# An antibody Fv against a DUF2188 domain

The binder covered a surface made of a helix, the neighbouring strands and the C-terminal loop of a DUF2188 domain-containing protein from Actinomycetes. All structures and outcomes here were predicted by a model, and real binding may differ.

Target sequence: MSTDAYTWSYLDADGRPTTSDALPALTFPSQGEAEAWFAEEWEEVRAAGVDAVALLRGEDVVYGPMSLQAMGE

Starting Fv: VH: EVQLVESGGSVVQPGRALRLSCAASGIALSSSNSYWVRQAPGKGLEWLGYINSDGDGTYYADSVKGRFTISRDNSKNTLYLQMNSLRIEDTAVYYCAKFVGYSITYPSYMAVWGQGTTVTVSS VL: QSVLTQPRSVSGSPGQSVTISCTGTSSDKRIAFGISWYQQHPGKAPKFMIYDVSRRPSGVPDRFSGSKSGNTASLIISGLQAEDEADYYCSSESLGRVSVFGGGTQLTVL

Predicted structure:
């Protein structure tokens, strides 16, 4: 039985996983819940120094890296 | 090796229905989002929509919303595009696509596309 | 809804550099991220060339690069070669959800 949870991986400007204590290590039971959380929190994540994120399901990359810079800014 | 192979394209009359299939190998379709794209003759690429990793979230472009349905059968590792109420302007090559990550430690991301299957809608 | 504008065509000579632009409109400041670039030769499926503005997938030569300034992303092809003659499309993504392709740019190598 798969129990893989969804998590956000946070990347710094060098493309490496960040280790900041200010960033929550949350798990989500679904993709929709992970995305709903991120839609509300992405500005705080960017303010914490995160340059890009990836959505993971267990060890699988669902998508990303996805830059937190808006196109058009 | 990850491969996607589309099938089911044919010549059909307007108003009819058609189901396209995309058989995946080398990766589970549930590992990430899966997409349908089309390209009309001589025209650019058009995203049609996707089904998310869970299989319970879908998105459709306005041009096909209400007429097309994306679904997935995990046991067959196959993605489907159900096309209803086909119109002449739906004539196109239809591709399935999937984005594949290799590692979160060394982010590497690639897209895998099928070869396409041709749908022609004509009277 | 986002619109991505590309020039219809660009041209360059072998060995030159060319730039293909992709200009978008800001429509959702909360989740408007990422630009990908695709290369398409006639009769072939698109090939993924650049993602997330400037990242290169494995196997794509480093003469292909990407950048962004303000509302415009750019695909830069240096050391232009005959086989680079193709159509090029930009595409936007938000939360891994693609939304639109640009209209495409035909690159001619003279």
């Amino acid at each position: 039985m798969s129990t893989d949870a969804y998590t956000w991986s946070y990347l710094d400007a060098d493309g490496r996983p960040t280790t900041s204590d200010a960033l929550p290590a949350l798990t989500f039971p679904s993709q929709g819940e992970a995305e709903a959380w991120f839609a509300e929190e992405w500005e705080e994540v960017r303010a914490a120094g995160v340059d890009a994120v990836a959505l993971l399901r267990g060890e699988d990359v669902v998508y990303g890296p996805m830059s937190l810079q808006a196109m058009g800014e | 090796e990850v491969q996607l192979v589309e099938s089911g394209g044919s010549v059909v009359q307007p108003g009819r229905a058609l189901r396209l299939s995309c058989a995946a190998s080398g990766i589970a379709l549930s590992s990430s989002n899966s997409y349908w794209v089309r390209q009309a003759p001589g025209k650019g690429l058009e995203w049609l929509g996707y089904i998310n990793s869970d299989g319970d979230g879908t998105y459709y472009a306005d041009s096909v919303k209400g007429r097309f349905t994306i679904s997935r059968d995990n046991s067959k590792n196959t993605l489907y595009l159900q096309m209803n109420s086909l119109r002449i302007e739906d004539t196109a090559v239809y591709y399935c696509a999937k984005f594949v990550g290799y590692s979160i430690t060394y982010p590497s991301y690639m897209a895998v596309w099928g070869q396409g299957t041709t749908v022609t809608v004509s009277s | 809804q986002s619109v991505l504008t590309q020039p219809r065509s660009v041209s360059g000579s072998p060995g030159q550099s060319v730039t293909i632009s992709c200009t978008g409109t800001s429509s959702d400041k909360r989740i408007a991220f990422g630009i990908s670039w695709y290369q398409q030769h006639p009769g072939k499926a698109p090939k993924f060339m650049i993602y997330d503005v400037s990242r290169r997938p494995s196997g794509v030569p480093d003469r292909f690069s990407g950048s962004k300034s303000g509302n415009t992303a750019s695909l830069i092809i240096s050391g232009l070669q005959a086989e680079d003659e193709a159509d090029y499309y930009c595409s936007s993504e938000s939360l891994g959800r693609v939304s639109v392709f640009g209209g495409g740019t035909q690159l001619t190598v003279l």

Numbering runs sequentially along each chain and follows no antibody scheme.

## The heavy-chain loops and the target strands

The first design combined heavy-chain N33R, D54E and Y109P with light-chain G34M. Asn33 had hydrogen-bonded to target Gln31, Asp54 to target Tyr6 and the Gln31 backbone, and Tyr109 had lain against target Tyr63 and Gly64; Gly34 had no stable contact. It came out behind the start in the prediction and could not be placed reliably. Longer side chains may have overshot the polar partners.

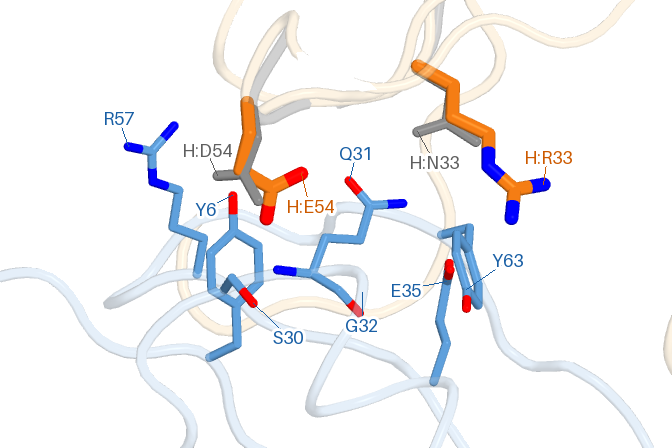
Heavy-chain D54E and N33R are overlaid on the earlier pose near target Tyr6 and Gln31, with old side chains gray, new ones orange and target residues blue. Here and below, any dashes link polar atoms that lie close in one sampled model; the text follows the consensus of the predictions, so the two can differ.

Heavy-chain S32D replaced a serine resting on target Val62, while light-chain R30F changed a residue without a steady partner. The predicted effect was negative, and the binding mode uncertain. A carboxylate beside valine may have been costly to bury.

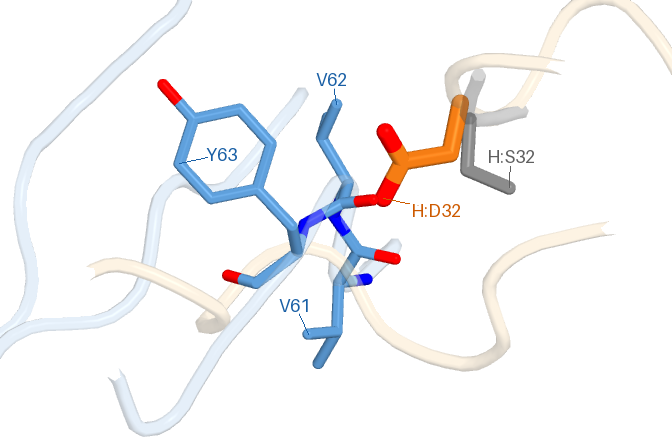
Heavy-chain S32D is overlaid on the earlier pose beside target Val62.

Next came heavy-chain S53F and D54Q with light-chain D52L. The heavy-chain pair had hydrogen-bonded to target Tyr6 and Gln31, Ser53 also to target Arg57, and light-chain Asp52 to the target Ser67 backbone. This design fell behind in the prediction, without a dependable pose. Phenylalanine and leucine side chains cannot make those hydrogen bonds, which may have mattered.

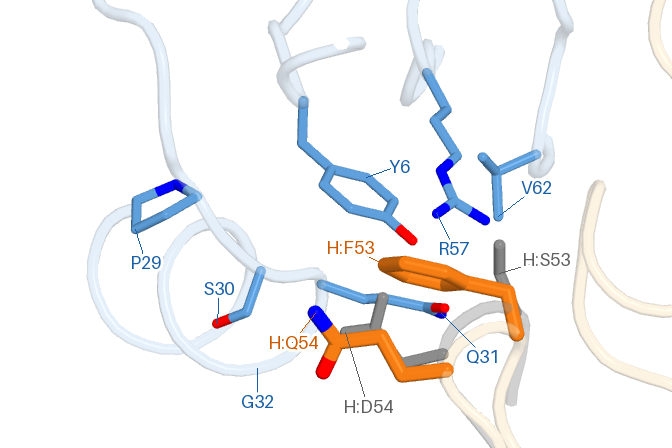
Heavy-chain S53F and D54Q are overlaid on the earlier pose near target Tyr6, Gln31 and Arg57.

Heavy-chain S32Y and G101D, with light-chain Y51N, altered residues that had respectively touched target Val62, grazed Val61 and lain on Pro65. The prediction put the design behind and left its placement unresolved. Bulk or charge beside the valines was a possible cause.

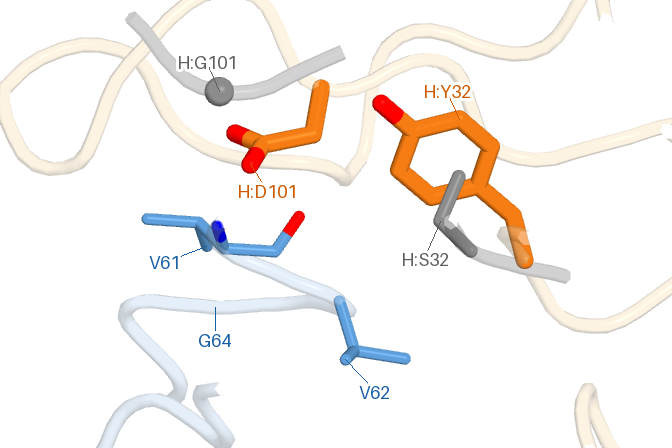
Heavy-chain S32Y and G101D are shown near target Val61 and Val62.

## The light-chain loops and the target helix

Another design carried heavy-chain S30T, S32T and Y109H with light-chain L95K. Ser30 had made a backbone hydrogen bond to target Arg57, Ser32 and Tyr109 had their starting contacts, and Leu95 had nestled against target Phe38 and Met66. Its predicted effect was negative, with no trustworthy pose. Lysine plausibly suited that hydrophobic site poorly.

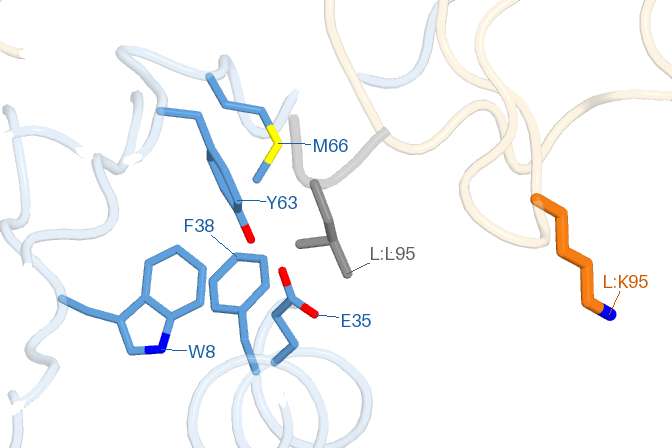
Light-chain L95K is overlaid on the earlier pose beside target Phe38 and Met66.

Heavy-chain N52D and G101V were joined by light-chain A32Y and S94W. Asn52 had rested on target Gln31, Gly101 had brushed target Val61, Ala32 had skimmed target Ala70 and Met71, and Ser94 had no regular partner. The design came out far ahead in the prediction, and all four substitutions entered the running best. Heavy-chain Asp52 stayed on Gln31, Val101 packed against Val61, Tyr32 against Met71, and Trp94 against target Ala39 and Trp42. Larger side chains probably buried more hydrophobic surface, though no single substitution could be credited.

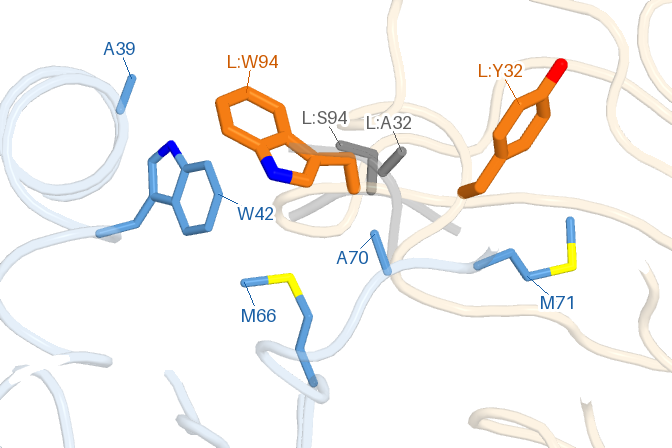
Light-chain A32Y and S94W are shown with target Ala39, Trp42 and Met71.

On this background came heavy-chain D52E and I104V with light-chain R30F and L95T. Asp52 had touched target Gln31, Ile104 target Ala54 and Val61, Arg30 target Trp42, and Leu95 target Trp8, Phe38, Ala39 and Met66. The predicted effect was strongly negative, and no clear pose emerged. Shortening the two hydrophobic side chains may have left gaps.

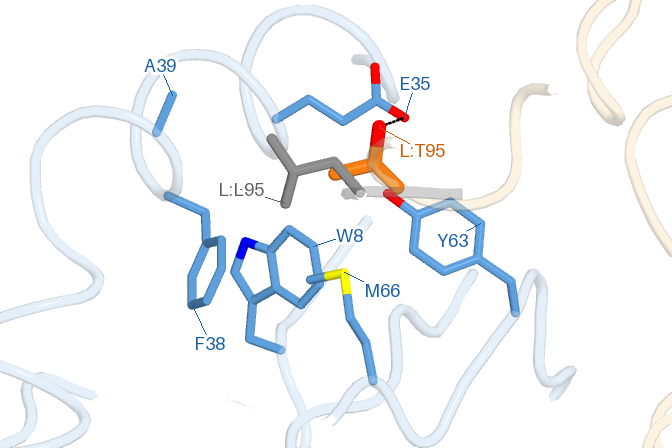
Light-chain L95T is shown among target Trp8, Phe38, Ala39 and Met66.

Heavy-chain N33S and light-chain Y32K replaced a hydrogen-bond partner of target Gln31 and the ring on target Met71. The pair landed far behind in the prediction, with uncertain geometry. Serine may have been too short, or lysine a poor substitute for an aromatic face.

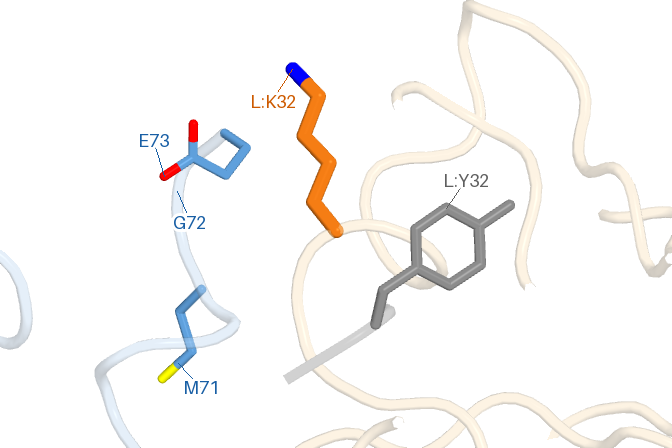
Light-chain Y32K is shown near target Met71 and Gly72.

## The central contacts and their rim

Heavy-chain S32G, P107L and Y109R followed. Ser32 had sat on target Val62, Pro107 now lacked a stable contact, and Tyr109 only grazed target Gly64. The predicted effect was positive, and all three joined the running best. Gly32 just brushed Val62, Arg109 skimmed target Gly64 and Pro65, and Leu107 found no steady partner. Heavy-chain Asp54 gained a hydrogen bond to target Tyr6 while heavy-chain Ile104 lost packing, so the contacts offered no clear explanation.

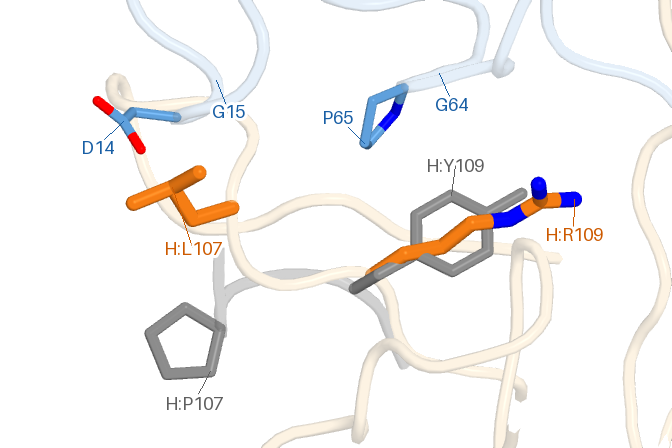
Heavy-chain P107L and Y109R are shown near target Gly64 and Pro65, with the old binder overlaid on the new pose.

Light-chain D52E and L95A changed the aspartate bonded to the target Ser67 backbone and the leucine against target Phe38, Ala39 and Met66. This design came out far behind in the prediction. Glu52 kept the hydrogen bond but lost packing on Ser67. Ala95 retained Met66 and a backbone bond to target Tyr63 but no longer packed on Phe38 or Ala39, suggesting an underfilled hydrophobic site.

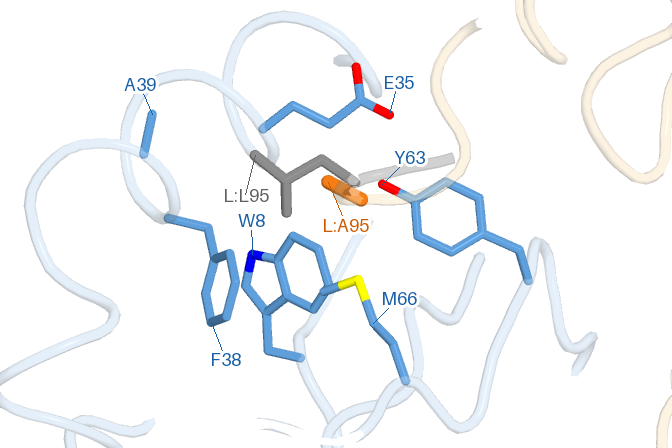
Light-chain L95A is shown with target Phe38, Ala39, Tyr63 and Met66.

Heavy-chain S31E replaced a serine lightly touching target Arg57, Val61 and Val62, and light-chain V98P a valine with no lasting contact. The prediction placed the design ahead, making it the running best. Glu31 lay near the like-charged target Asp60, and Pro98 still had no partner. Light-chain Trp94 gained target Phe38, perhaps because proline stiffened its loop, but the cause remained uncertain.

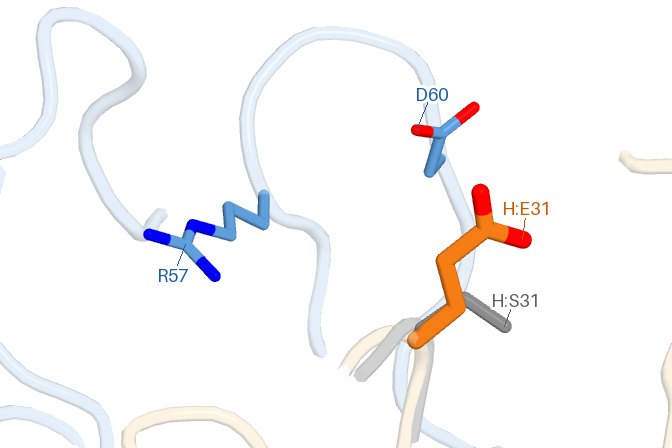
Heavy-chain S31E is shown near target Arg57 and Asp60.

## The target's C-terminal loop

Light-chain Y32W and F33A altered adjacent aromatics. Tyr32 had packed on target Met71 and paired with its backbone, while Phe33 had touched target Trp42, Leu68, Gln69 and Ala70. A large negative effect was predicted. Trp32 merely grazed Ala70, and Ala33 touched Met71 instead of the former partners. The larger ring apparently could not make up for the one removed.

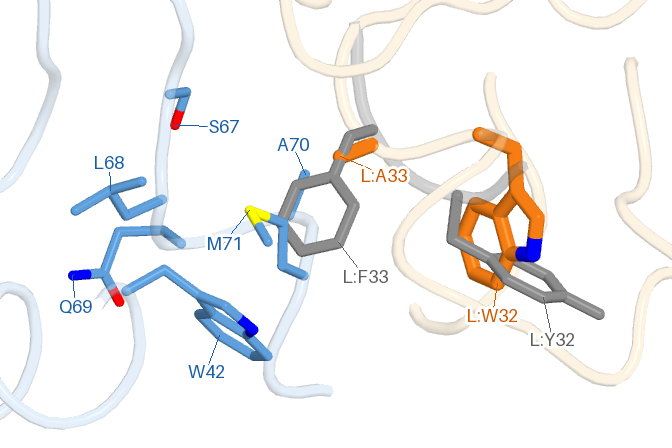
Light-chain F33A and Y32W are shown with target Trp42 and Leu68 through Met71.

Heavy-chain N33T and V101A accompanied light-chain F33Q. Asn33 had bonded to target Gln31, Val101 had covered target Val61, and Phe33 had bridged the target's helix and loop. The design trailed far behind in the prediction and had no convincing placement. Lost hydrophobic packing, lost polar reach or both could have been responsible.

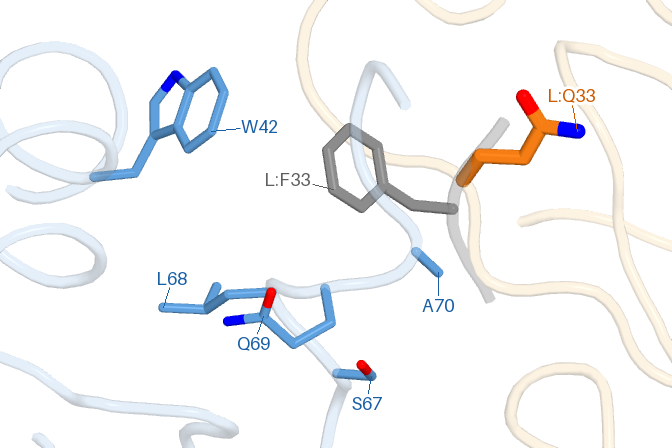
Light-chain F33Q is shown beside target Trp42, Leu68 and Ala70.

Light-chain Y32A and W94S restored two starting residues, removing the rings on target Met71 and on target Phe38, Trp42, Met66 and Leu68. The predicted effect was sharply negative. The pose shifted, Ala32 only brushed target Met71 and Gly72, Ser94 had no steady contact, and light-chain Phe33 lost its packing on the loop. This implicated the two aromatics as a pair, without separating their contributions.

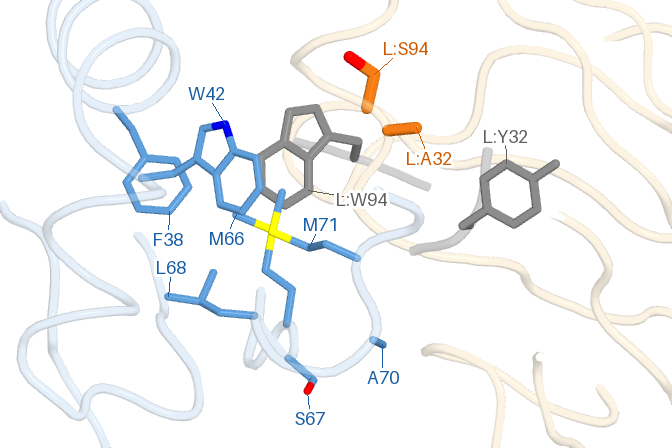
Light-chain W94S and Y32A are shown with target Phe38, Trp42 and Met71.

Heavy-chain D52S and T105L came with light-chain Y32N and G96A. Asp52 had rested on target Gln31 and Tyr32 on target Met71, while Thr105 and Gly96 had grazed target Gly15 and Tyr63, respectively. The prediction left this design far behind, its pose undetermined. Losing the tyrosine was a plausible contributor, as in the other designs that replaced it.

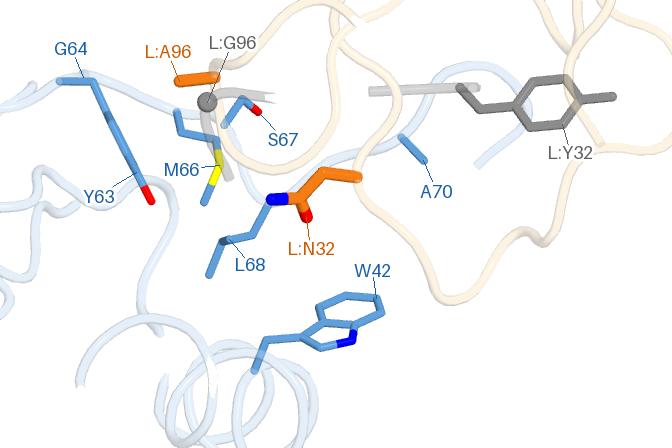
Light-chain Y32N and G96A are overlaid on the earlier pose near target Tyr63 and Ala70.

## The polar patch around target Gln31

Heavy-chain G32N, D52M, S53G and V101P were tried together. Gly32 had brushed target Val62, Asp52 had touched target Gln31, Ser53 had hydrogen-bonded to Gln31 and packed on target Tyr6, and Val101 had lain on target Val61. The design came out behind in the prediction. Asn32 packed on Val62, Met52 on target Gln31 and Gly32, and Pro101 on Val61, but Gly53 scarcely reached Gln31. The added packing may not have repaid the lost hydrogen bonds.

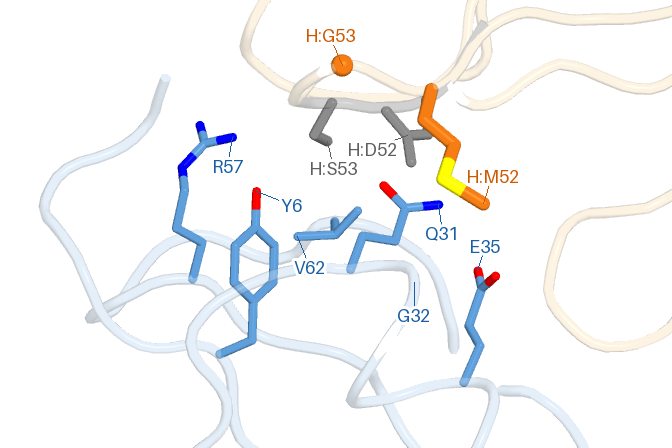
Heavy-chain S53G and D52M are shown near target Tyr6, Gln31 and Gly32.

## The interface as a whole

The best design, far ahead of the start in the prediction, carried heavy-chain S31E, S32G, N52D, G101V, P107L and Y109R with light-chain A32Y, S94W and V98P.

Its sequence: VH: EVQLVESGGSVVQPGRALRLSCAASGIALSEGNSYWVRQAPGKGLEWLGYIDSDGDGTYYADSVKGRFTISRDNSKNTLYLQMNSLRIEDTAVYYCAKFVVYSITYLSRMAVWGQGTTVTVSS VL: QSVLTQPRSVSGSPGQSVTISCTGTSSDKRIYFGISWYQQHPGKAPKFMIYDVSRRPSGVPDRFSGSKSGNTASLIISGLQAEDEADYYCSSEWLGRPSVFGGGTQLTVL

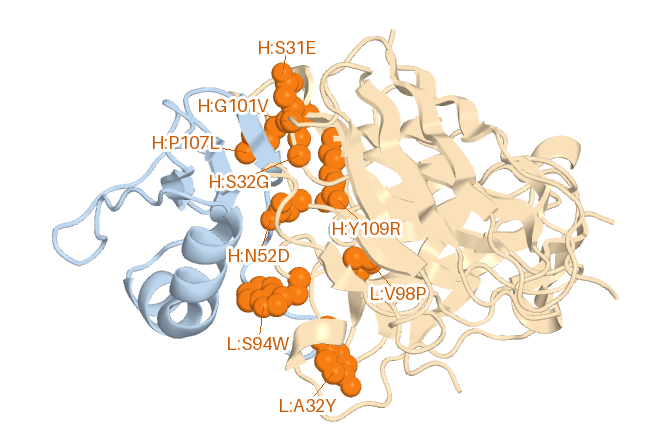
The final complex is shown with the target pale blue, the binder pale orange and side chains that differ from the start as orange spheres.

The predictions favored hydrophobic coverage of the target's helix and C-terminal loop: aromatic light-chain Tyr32 on target Met71, aromatic light-chain Phe33 and Trp94 around target Trp42 and Leu68, and aliphatic light-chain Leu95 against target Trp8, Phe38, Ala39 and Met66. Light-chain Arg97 added a salt bridge to target Glu35, although it was never varied.

On the heavy-chain side, they favored short polar residues at positions 33 and 52 to 54 around target Gln31 and Tyr6, with aliphatic residues at 101, 104 and 107 over target Leu56, Val61 and Pro65. Because substitutions always came in groups, these preferences were inferred. The changes to avoid, by the same predictions, were shrinking the light-chain hydrophobic residues or making them polar, crowding target Val62, and disturbing the hydrogen bonds to target Gln31.